Tuning an antibody against an Alcanivorax DUF4224 protein

The target is a DUF4224 domain-containing protein from Alcanivorax, and the binder is an antibody Fv.

Target sequence: MTSMRFLTEAELEHLTGYRAPSCQRRELLTMGIRFFTRPKDGHPVVLHEDVAATQKKSTKGREPAWQKAS

Starting design: VH: QVQLVQSGGEVKKPGASVKVSCKASGYTFTDYGISWVRQAPGQGLEWMGWILPILNAAKYAQKVQGRVSMTIDTHTSTANMELRSLRSDDTAVYYCAKGPKVTSRDGRGRALDVWGQGTTVTVSS VL: DVVMTQSPLSLPVTLGQPASISCRSSQSLLYDGVGNLLSWFQQRPGQSPRRLIYKASNRASGVPDRFSGSGSGTDFTLKISRVEAEDVGVYYCMQDVRYPYTFGGGTKVEIK

Predicted starting complex, target first:
């Protein structure tokens, strides 16, 4: 599988639990997941790799309420 | 036929850890989340969190945050839940349950359609 | 967290008679573009939960049509049109509109 895949809208909604872009960005920040913001609509753009990388870091110990597993 | 088969029951002492496995079959494992739900004796259902195999990402309920790890093995289509620093109030039946389908917005609201048989974890001194 | 409140806690019924279970949420369960994200589960004695209803009113595969769900927003109802002996158990509502997913406290249906 290639490592250069962006999360779809559905995946992003399931990951963050929100549909609204501002809520999604807030949740991604809380989770420590890197994202880019589309200027026109504020929609976050997230690489699949950046979700996985954060998950590897979170397996060691406690994190904020929403954290990733490896 | 969609099926979730869990590992056997365990008896543990306070302070120990337990790992419960859940082997999935009959569907595309990576398309769906796996939730973990527990039920203390004579009590209701408590969602502990889920893992999203396609994203290799987990979300945990605040009550168990910091003590739980959820992982997956896509080679064997198996989800694992480890609960650490066990306390007597962790005595419960632990279930895995399938869903939702994370590749579709319509997959929201369709969670927990198939459940494992449950794994009894007893924590006593 | 979204609080889910079920009533009644215990529901003794006569075989062949209807039964009705209420579930109220502390927040609207309507998810824009999808519907009301409320599910009903049945747990027979000694068994795993079984999903009966999803998205408030859709029967899951293999669920008899004597089970029906209705409601929207914050108020939801599960109905059994004619209770059978195999319907004994505890019924739970659940929301999956927000994390964490939360369940109602359960309604024990028993034959009187």
């Amino acid at each position: 599988m290639t490592s250069m895949r962006f999360l779809t809208e559905a995946e992003l909604e399931h990951l963050t639990g929100y549909r609204a872009p501002s809520c999604q960005r807030r949740e991604l920040l809380t989770m420590g997941i890197r994202f880019f913001t589309r200027p026109k609509d504020g929609h976050p753009v997230v690489l699949h790799e950046d979700v996985a990388a954060t998950q590897k870091k979170s397996t060691k110990g406690r994190e904020p309420a929403w954290q990733k597993a490896s | 036929q969609v099926q979730l088969v869990q590992s056997g029951g365990e008896v543990k002492k306070p302070g120990a850890s337990v790992k419960v496995s859940c082997k999935a079959s009959g569907y595309t494992f990576t398309d769906y989340g796996i939730s973990w739900v527990r039920q203390a004796p004579g009590q209701g259902l408590e969602w502990m969190g889920w893992i999203l195999p396609i994203l290799n990402a987990a979300k945990y309920a605040q009550k168990v945050q910091g003590r739980v790890s959820m992982t997956i093995d896509t080679h064997t289509s198996t989800a694992n839940m480890e609960l650490r620093s066990l306390r007597s109030d962790d005595t419960a039946v632990y279930y895995c349950a399938k869903g939702p389908k994370v590749t579709s917005r319509d997959g929201r609201g369709r969670a927990l359609d198939v459940w494992g048989q449950g794994t009894t974890v007893t924590v006593s001194s | 967290d979204v609080v889910m409140t079920q009533s009644p806690l215990s529901l003794p019924v006569t075989l062949g008679q209807p039964a009705s279970i209420s579930c109220r949420s502390s927040q609207s369960l309507l998810y824009d573009g999808v519907g009301n994200l409320l599910s009903w589960f049945q747990q027979r004695p000694g068994q795993s939960p079984r999903r009966l209803i999803y998205k408030a009113s859709n029967r899951a595969s293999g669920v008899p049509d004597r089970f029906s769900g209705s409601g929207s927003g914050t108020d939801f109802t599960l109905k059994i049109s004619r209770v059978e002996a195999e319907d004994v158990g505890v019924y739970y509502c659940m929301q999956d509109v927000r994390y964490p997913y939360t369940f109602g406290g359960g309604t024990k249906v028993e034959i009187k």

The site centres on the target helix carrying Glu9, Glu11, Glu13, His14 and Leu15, and extends to the loop from Gly17 to Arg19 and to Glu27 and His48. Antibody residues are marked HC (heavy chain) or LC (light chain) and numbered sequentially along each chain; unmarked residues belong to the target.

All structures and binding changes are computed, with designs judged by a score for the modelled interface rather than by experiment. Each design is compared with the parent, the best design up to that point.

Problem: What do HC N56S, HC A58T and HC S104P do together? The old residues make only light contact: HC Asn56 with Gln55 and Ala69, HC Ala58 with Gln67, and HC Ser104 with Ala10 and His14.

Solution: Predicted affinity falls, and the complex has no reliable pose. Proline removes a backbone NH and may constrain CDR-H3, though its effect cannot be separated from the others.

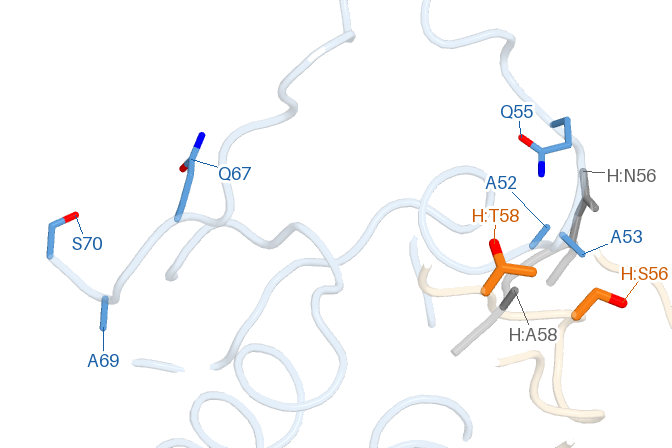
HC N56S and HC A58T with target Gln55, Gln67 and Ala69, showing old side chains in gray, new ones in orange and target residues in blue. Only one of the repeated predictions is pictured each time, with dashes for its possible hydrogen bonds; the text follows the consensus of the predictions, so the two can differ.

Problem: How does the combination HC I54V, HC L55F and HC K59A fare? HC Ile54 forms a backbone hydrogen bond to His48, HC Leu55 rests against Leu7, Glu11 and Leu15, and HC Lys59 pairs with Glu27 and lies against Trp66.

Solution: This design is a poorer predicted binder, with an uncertain placement. Alanine cannot keep the salt bridge, and phenylalanine may fit the leucine's spot badly.

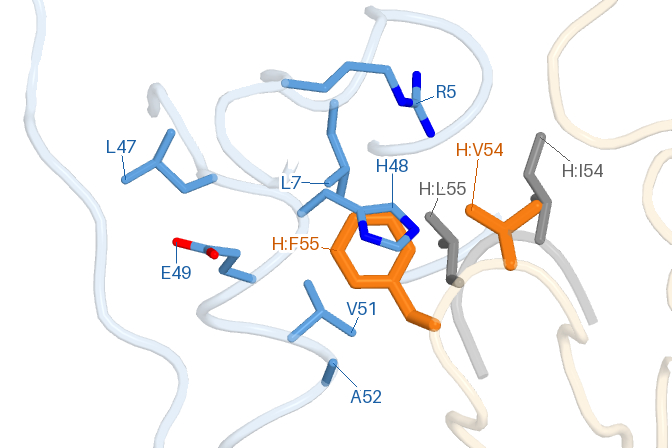
HC L55F and HC I54V with target Leu7, His48 and Val51.

Problem: What follows from HC L55H, HC N56E and LC V97S? HC Leu55 sits on the Leu7 and Leu15 patch, HC Asn56 grazes Gln55 and Ala69, and LC Val97 grazes Gly17.

Solution: Predicted affinity is about the same, and the parent stays. With no dependable pose, contacts cannot explain why these more polar residues are tolerated.

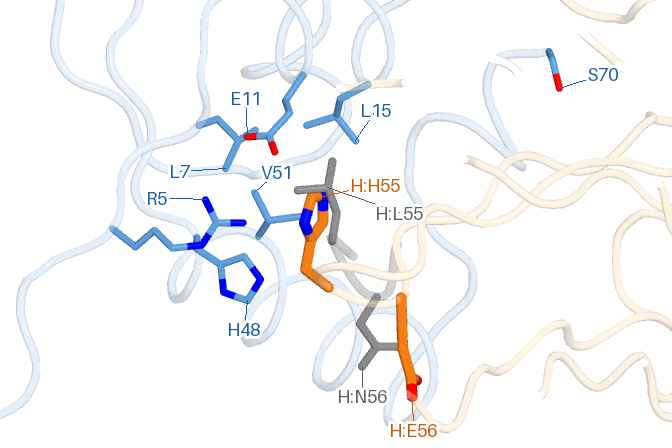
HC L55H and HC N56E with target Leu7, Glu11 and Leu15.

Problem: What is the effect of LC Y31E alone? LC Tyr31, in CDR-L1, hydrogen bonds to Glu13.

Solution: The design is inferior by the score. Its pose is unresolved, but trading a hydrogen bond donor for a negative charge beside Glu13 probably introduces repulsion.

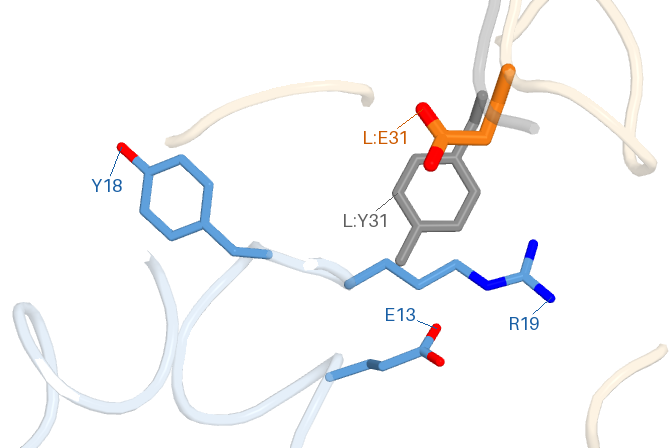
LC Y31E with target Glu13, Tyr18 and Arg19.

Problem: How do HC L52M, HC N56R and HC R108T affect the interface? HC Leu52 brushes His14 and Leu15, and HC Asn56 brushes Gln55 and Ala69. HC Arg108 lies against His14 and hydrogen bonds to the Glu13 backbone.

Solution: The modelled interface deteriorates, leaving no trustworthy pose. Threonine may be too short to reach His14 as arginine does, although the other changes could contribute.

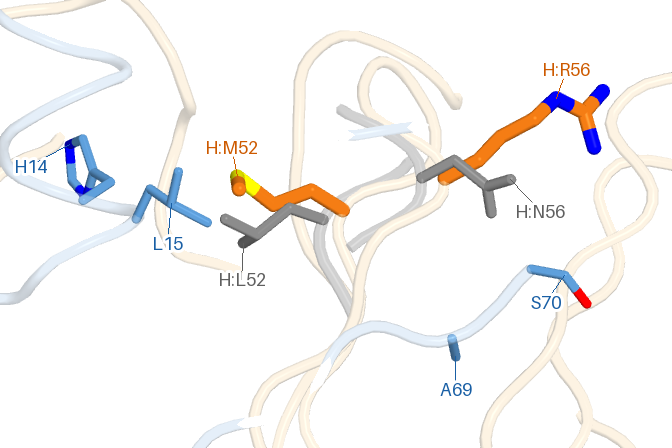
HC N56R and HC L52M with target His14, Leu15 and Ala69.

Problem: What does HC V102N do by itself? HC Val102, in CDR-H3, presses against His14.

Solution: Predicted affinity is lower. No clear pose emerges, but in this setting a polar amide may cover the histidine ring less well than valine.

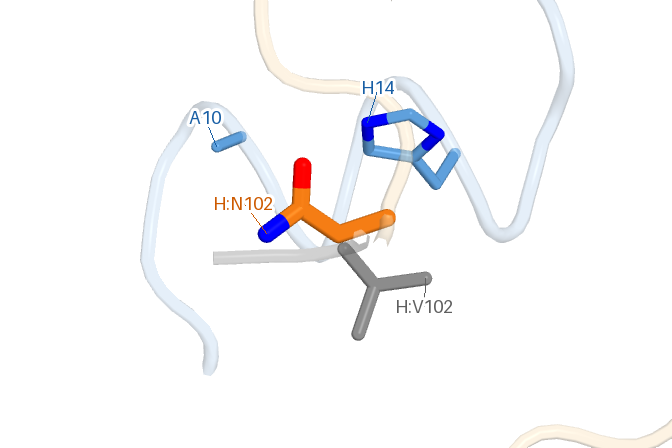
HC V102N with target Ala10 and His14.

Problem: What comes of HC N56G, HC T103F and LC G33E? All three positions are peripheral: HC Asn56 is near Gln55 and Ala69, HC Thr103 near Ala10, and LC Gly33 near Arg19.

Solution: The result is a poorer predicted binder whose position is uncertain. The added bulk at HC 103 or LC 33 may be hard to accommodate, but neither is tested alone.

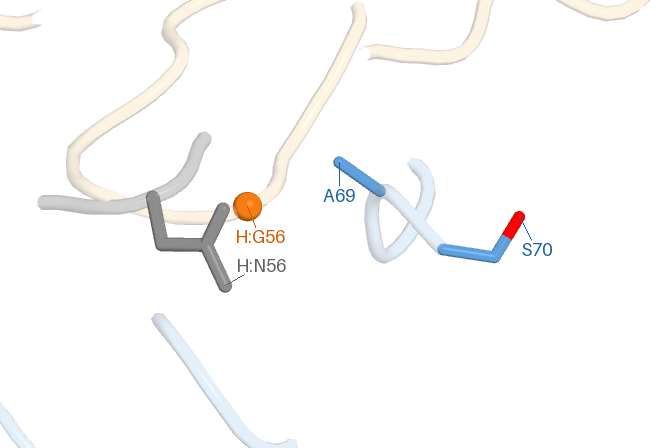
HC N56G with target Ala69 and Ser70.

Problem: How does the antibody respond to HC N56V, HC V102I and LC D32E? HC Asn56 skims Gln55 and Ala69, and HC Val102 contacts His14. LC Asp32 holds Arg19 through a salt bridge and a backbone hydrogen bond.

Solution: Predicted affinity drops, and no pose is well supported. Isoleucine and glutamate preserve the chemistry but add a carbon each, which might disturb a close fit.

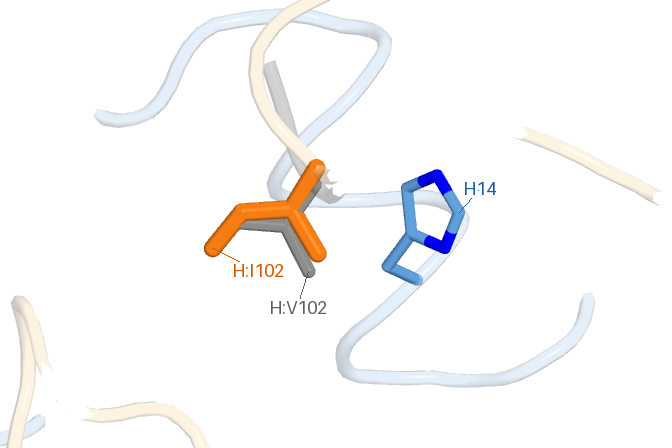
HC V102I with target His14.

Problem: What happens with HC A57S, LC G33S and LC R98F? HC Ala57 lightly touches Leu15, Val51, Gln55, Lys68 and Ala69. LC Gly33 borders Arg19, and LC Arg98 borders Gly17 and Tyr18.

Solution: By the score, this design is inferior. The old contacts are slight and the new ones cannot be placed, so the cause remains open.

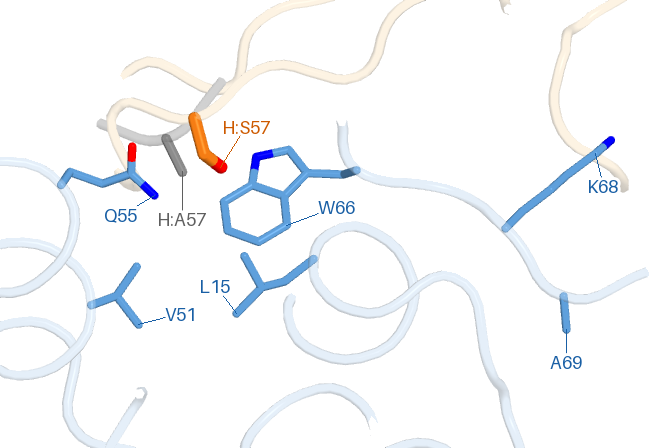
HC A57S with target Leu15, Val51 and Gln55.

Problem: Where do HC A57V, HC V102N and LC Y99F lead? HC Ala57 brushes residues including Leu15 and Val51, and HC Val102 rests on His14. LC Tyr99 lies against Gly17 and hydrogen bonds to the His14 backbone.

Solution: Predicted affinity is essentially unchanged, so the parent is kept. The pose is unclear. Since HC V102N alone lowers predicted affinity, its cost appears to depend on the accompanying changes.

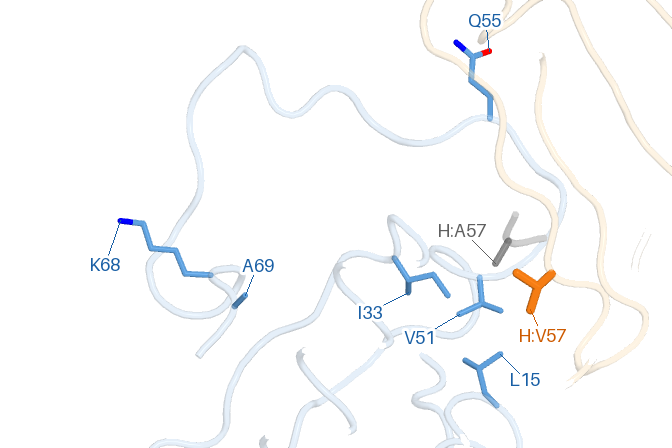
HC A57V with target Leu15, Val51 and Gln55.

Problem: What results from HC Y32H, HC N56G and LC V97I? HC Tyr32 has no consistent target contact, HC Asn56 grazes Gln55 and Ala69, and LC Val97 grazes Gly17.

Solution: Predicted affinity rises greatly, and this design becomes the parent. HC His32 still has no steady partner, HC Gly56 skims Val51, Ala52 and Gln55, and LC Ile97 skims Gly17. The pose shifts, however: HC Ala58 gains a backbone hydrogen bond to Gln55, and HC Thr103 settles against Glu11. The backbone bond from HC Lys101 to His14 and the LC Asp32 salt bridge disappear. Glycine may let CDR-H2 sit closer to the Gln55 helix, but it also appears in an earlier, lower-scoring design, so the credit belongs to the combination.

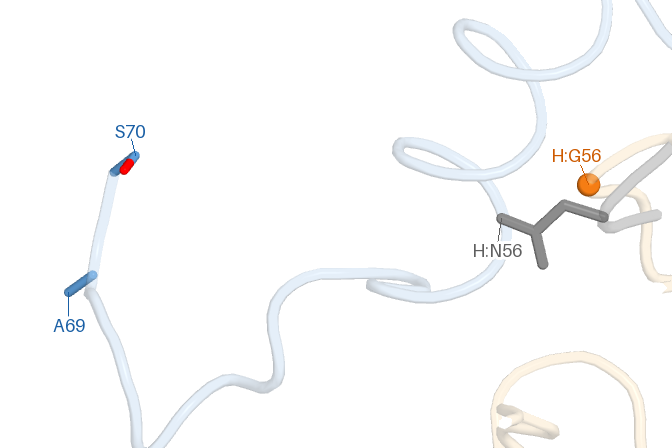
HC N56G with target Ala69 and Ser70.

Problem: What do HC G56S, HC G107Y and LC R98H do to this parent? HC Gly56 borders the Gln55 helix, and HC Gly107 borders His14. LC Arg98 now hydrogen bonds to the Gly17 backbone and lies against Tyr18.

Solution: The design is a far poorer predicted binder, without a reliable pose. Replacing the glycines may crowd the interface or restrict the loops, and histidine probably lacks arginine's reach.

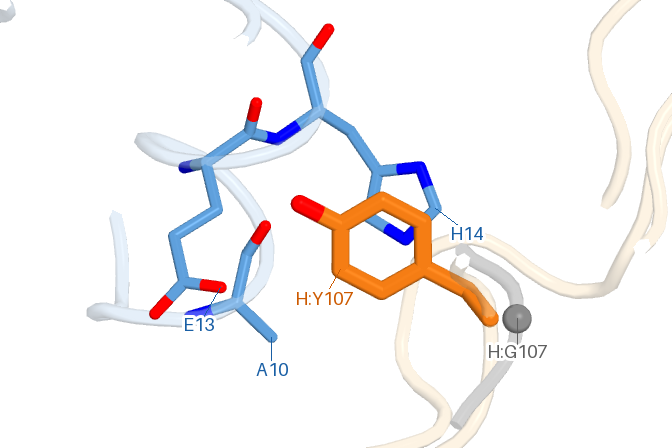
HC G107Y with target Ala10, Glu13 and His14.

Problem: How does the single change HC I54S fare? HC Ile54 bonds to His48 through its backbone.

Solution: The modelled interface improves, and the change is carried forward. HC Ser54 keeps the His48 bond, which needs no particular side chain. Elsewhere, HC Arg108 gains a hydrogen bond to the Gly17 backbone, while HC Pro100 loses its contact with His14. A small polar residue may suit the charged surroundings better, though the local contacts do not explain the gain.

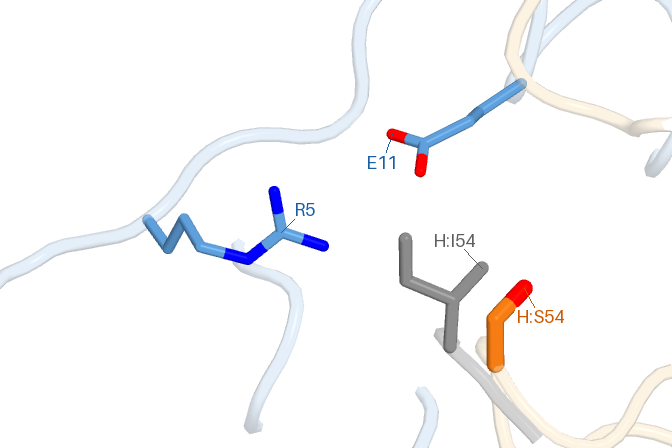
HC I54S with target Arg5 and Glu11.

Problem: What is the combined effect of HC A58T, HC T103S and HC R108K? In this parent, HC Ala58 only brushes Trp66, and HC Thr103 rests on Glu11. HC Arg108 contacts His14 and Gly17, bonding to the latter's backbone.

Solution: Predicted affinity is higher, and all three changes enter the parent. HC Thr58 hydrogen bonds to Gln55 through both backbone and side chain. HC Ser103 merely grazes Ala10 and Glu11, HC Lys108 keeps the His14 contact, and HC Pro100 regains its own. The threonine hydroxyl plausibly helps, but it is not isolated here, and the earlier design containing HC A58T has lower predicted affinity than its parent.

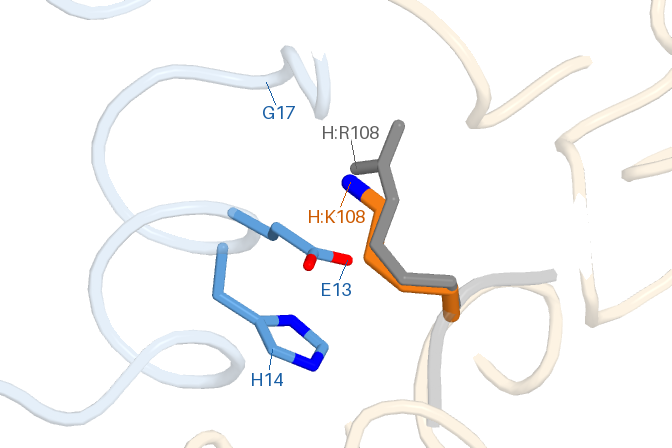
HC R108K with target Glu13, His14 and Gly17.

Problem: What follows from HC L55R, HC T58I and LC D32P? HC Leu55 covers Leu7, Glu11 and Leu15, HC Thr58 bonds to Gln55, and LC Asp32 makes a backbone hydrogen bond to Arg19.

Solution: Predicted affinity falls steeply, and the pose becomes uncertain. Arginine brings charge to a largely nonpolar patch, isoleucine has no hydroxyl, and proline has no backbone NH. Any of these could be responsible.

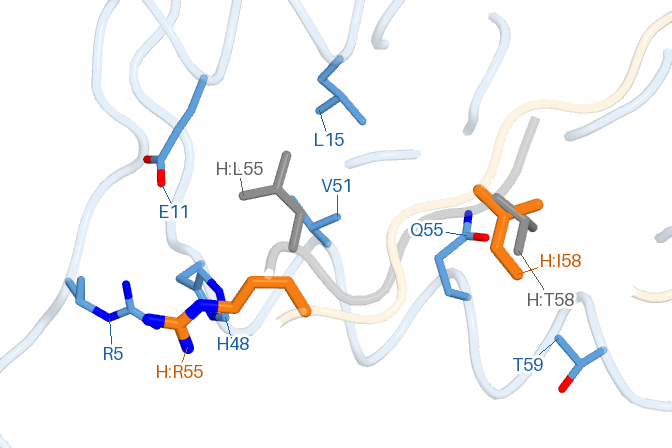
HC L55R and HC T58I with target Glu11, Leu15 and Gln55.

Problem: How do HC T58V, LC I97E and LC Y99W play out? HC Thr58 bonds to Gln55, and LC Ile97 skims Gly17. LC Tyr99 bonds to the His14 backbone and lies over Thr16 and Gly17.

Solution: This design is far inferior by the score, and it adopts a different pose. HC Val58 contacts Thr54 and Gln55, with a backbone bond to Thr54. LC Glu97 forms a salt bridge with Arg26, and LC Trp99 moves onto Thr30 and Met31. These contacts apparently fail to replace the original arrangement, which may rely on the lost hydroxyls.

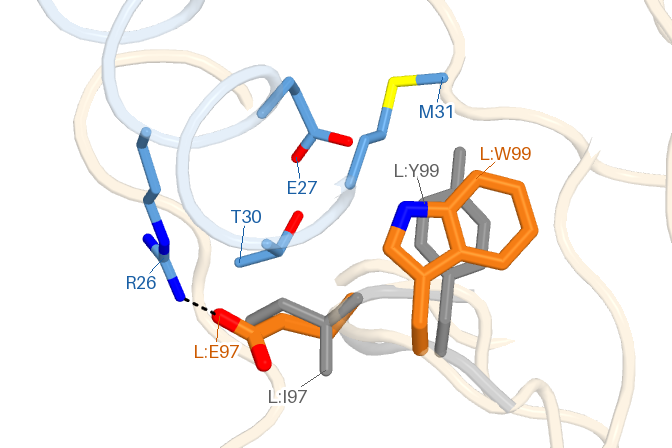
LC Y99W and LC I97E with target Arg26, Thr30 and Met31.

Problem: What happens with HC G56I, HC T58D and HC R105S? HC Gly56 skims Val51, Ala52 and Gln55, and HC Thr58 bonds to Gln55. HC Arg105 forms salt bridges with Glu9 and Glu13, while lying against the like-charged Arg19.

Solution: The modelled interface deteriorates sharply. HC Ile56 gains no firm contact, HC Asp58 only brushes Gln55 and Thr59, and HC Ser105 only brushes Ala10. HC Leu55 also loses Leu15, HC Val102 its backbone bond with Glu11, and LC Tyr31 its packing against Glu13. Giving up both the salt bridges and the Gln55 bonds probably loosens the whole interface.

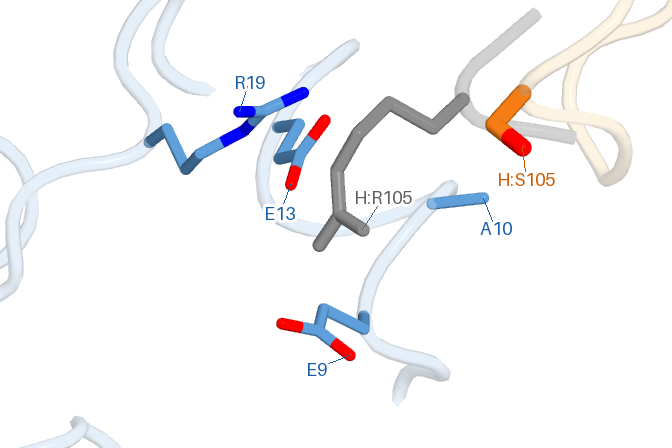
HC R105S with target Glu9, Glu13 and Arg19.

The best design carries HC Y32H, HC I54S, HC N56G, HC A58T, HC T103S, HC R108K and LC V97I. It is a far better predicted binder than the start, and its modelled interface is moderately confident.

Final design: VH: QVQLVQSGGEVKKPGASVKVSCKASGYTFTDHGISWVRQAPGQGLEWMGWILPSLGATKYAQKVQGRVSMTIDTHTSTANMELRSLRSDDTAVYYCAKGPKVSSRDGKGRALDVWGQGTTVTVSS VL: DVVMTQSPLSLPVTLGQPASISCRSSQSLLYDGVGNLLSWFQQRPGQSPRRLIYKASNRASGVPDRFSGSGSGTDFTLKISRVEAEDVGVYYCMQDIRYPYTFGGGTKVEIK

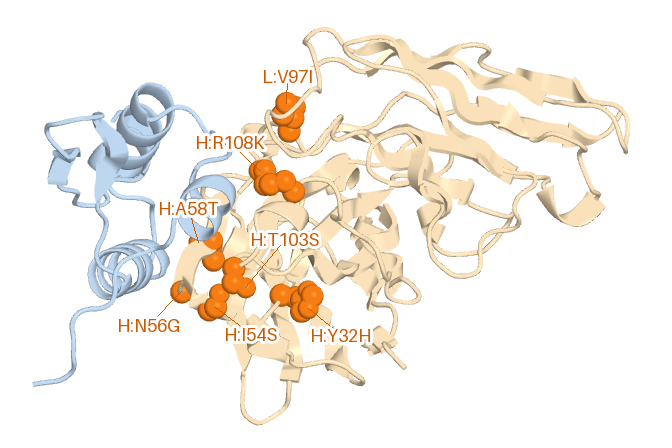
The final complex, with the target pale blue, the binder pale orange and side chains that differ from the start as orange spheres.

The predictions favor a binder that surrounds His14, using nonpolar contact from HC Pro100, HC Val102 and the stem of HC Lys108, with hydrogen bonds from HC Ser104 and LC Tyr99. The acidic surface suits positive charge and hydrogen bond donors: HC Arg105 for Glu9 and Glu13, LC Tyr31 for Glu13, and HC Lys59 for Glu27. LC Arg98 and the backbone of LC Asp32 hold the loop from Gly17 to Arg19.

In CDR-H2, the favored arrangement is serine at HC 54, leucine at HC 55 against Leu7 and Leu15, glycine at HC 56, and threonine at HC 58 for Gln55.

The predictions argue most directly against a negative charge at LC 31 and, depending on context, asparagine at HC 102. Grouped changes also suggest avoiding bulk at the HC 56 and HC 107 glycines, removal of the salt bridges to the target's glutamates, and replacement of HC Thr58.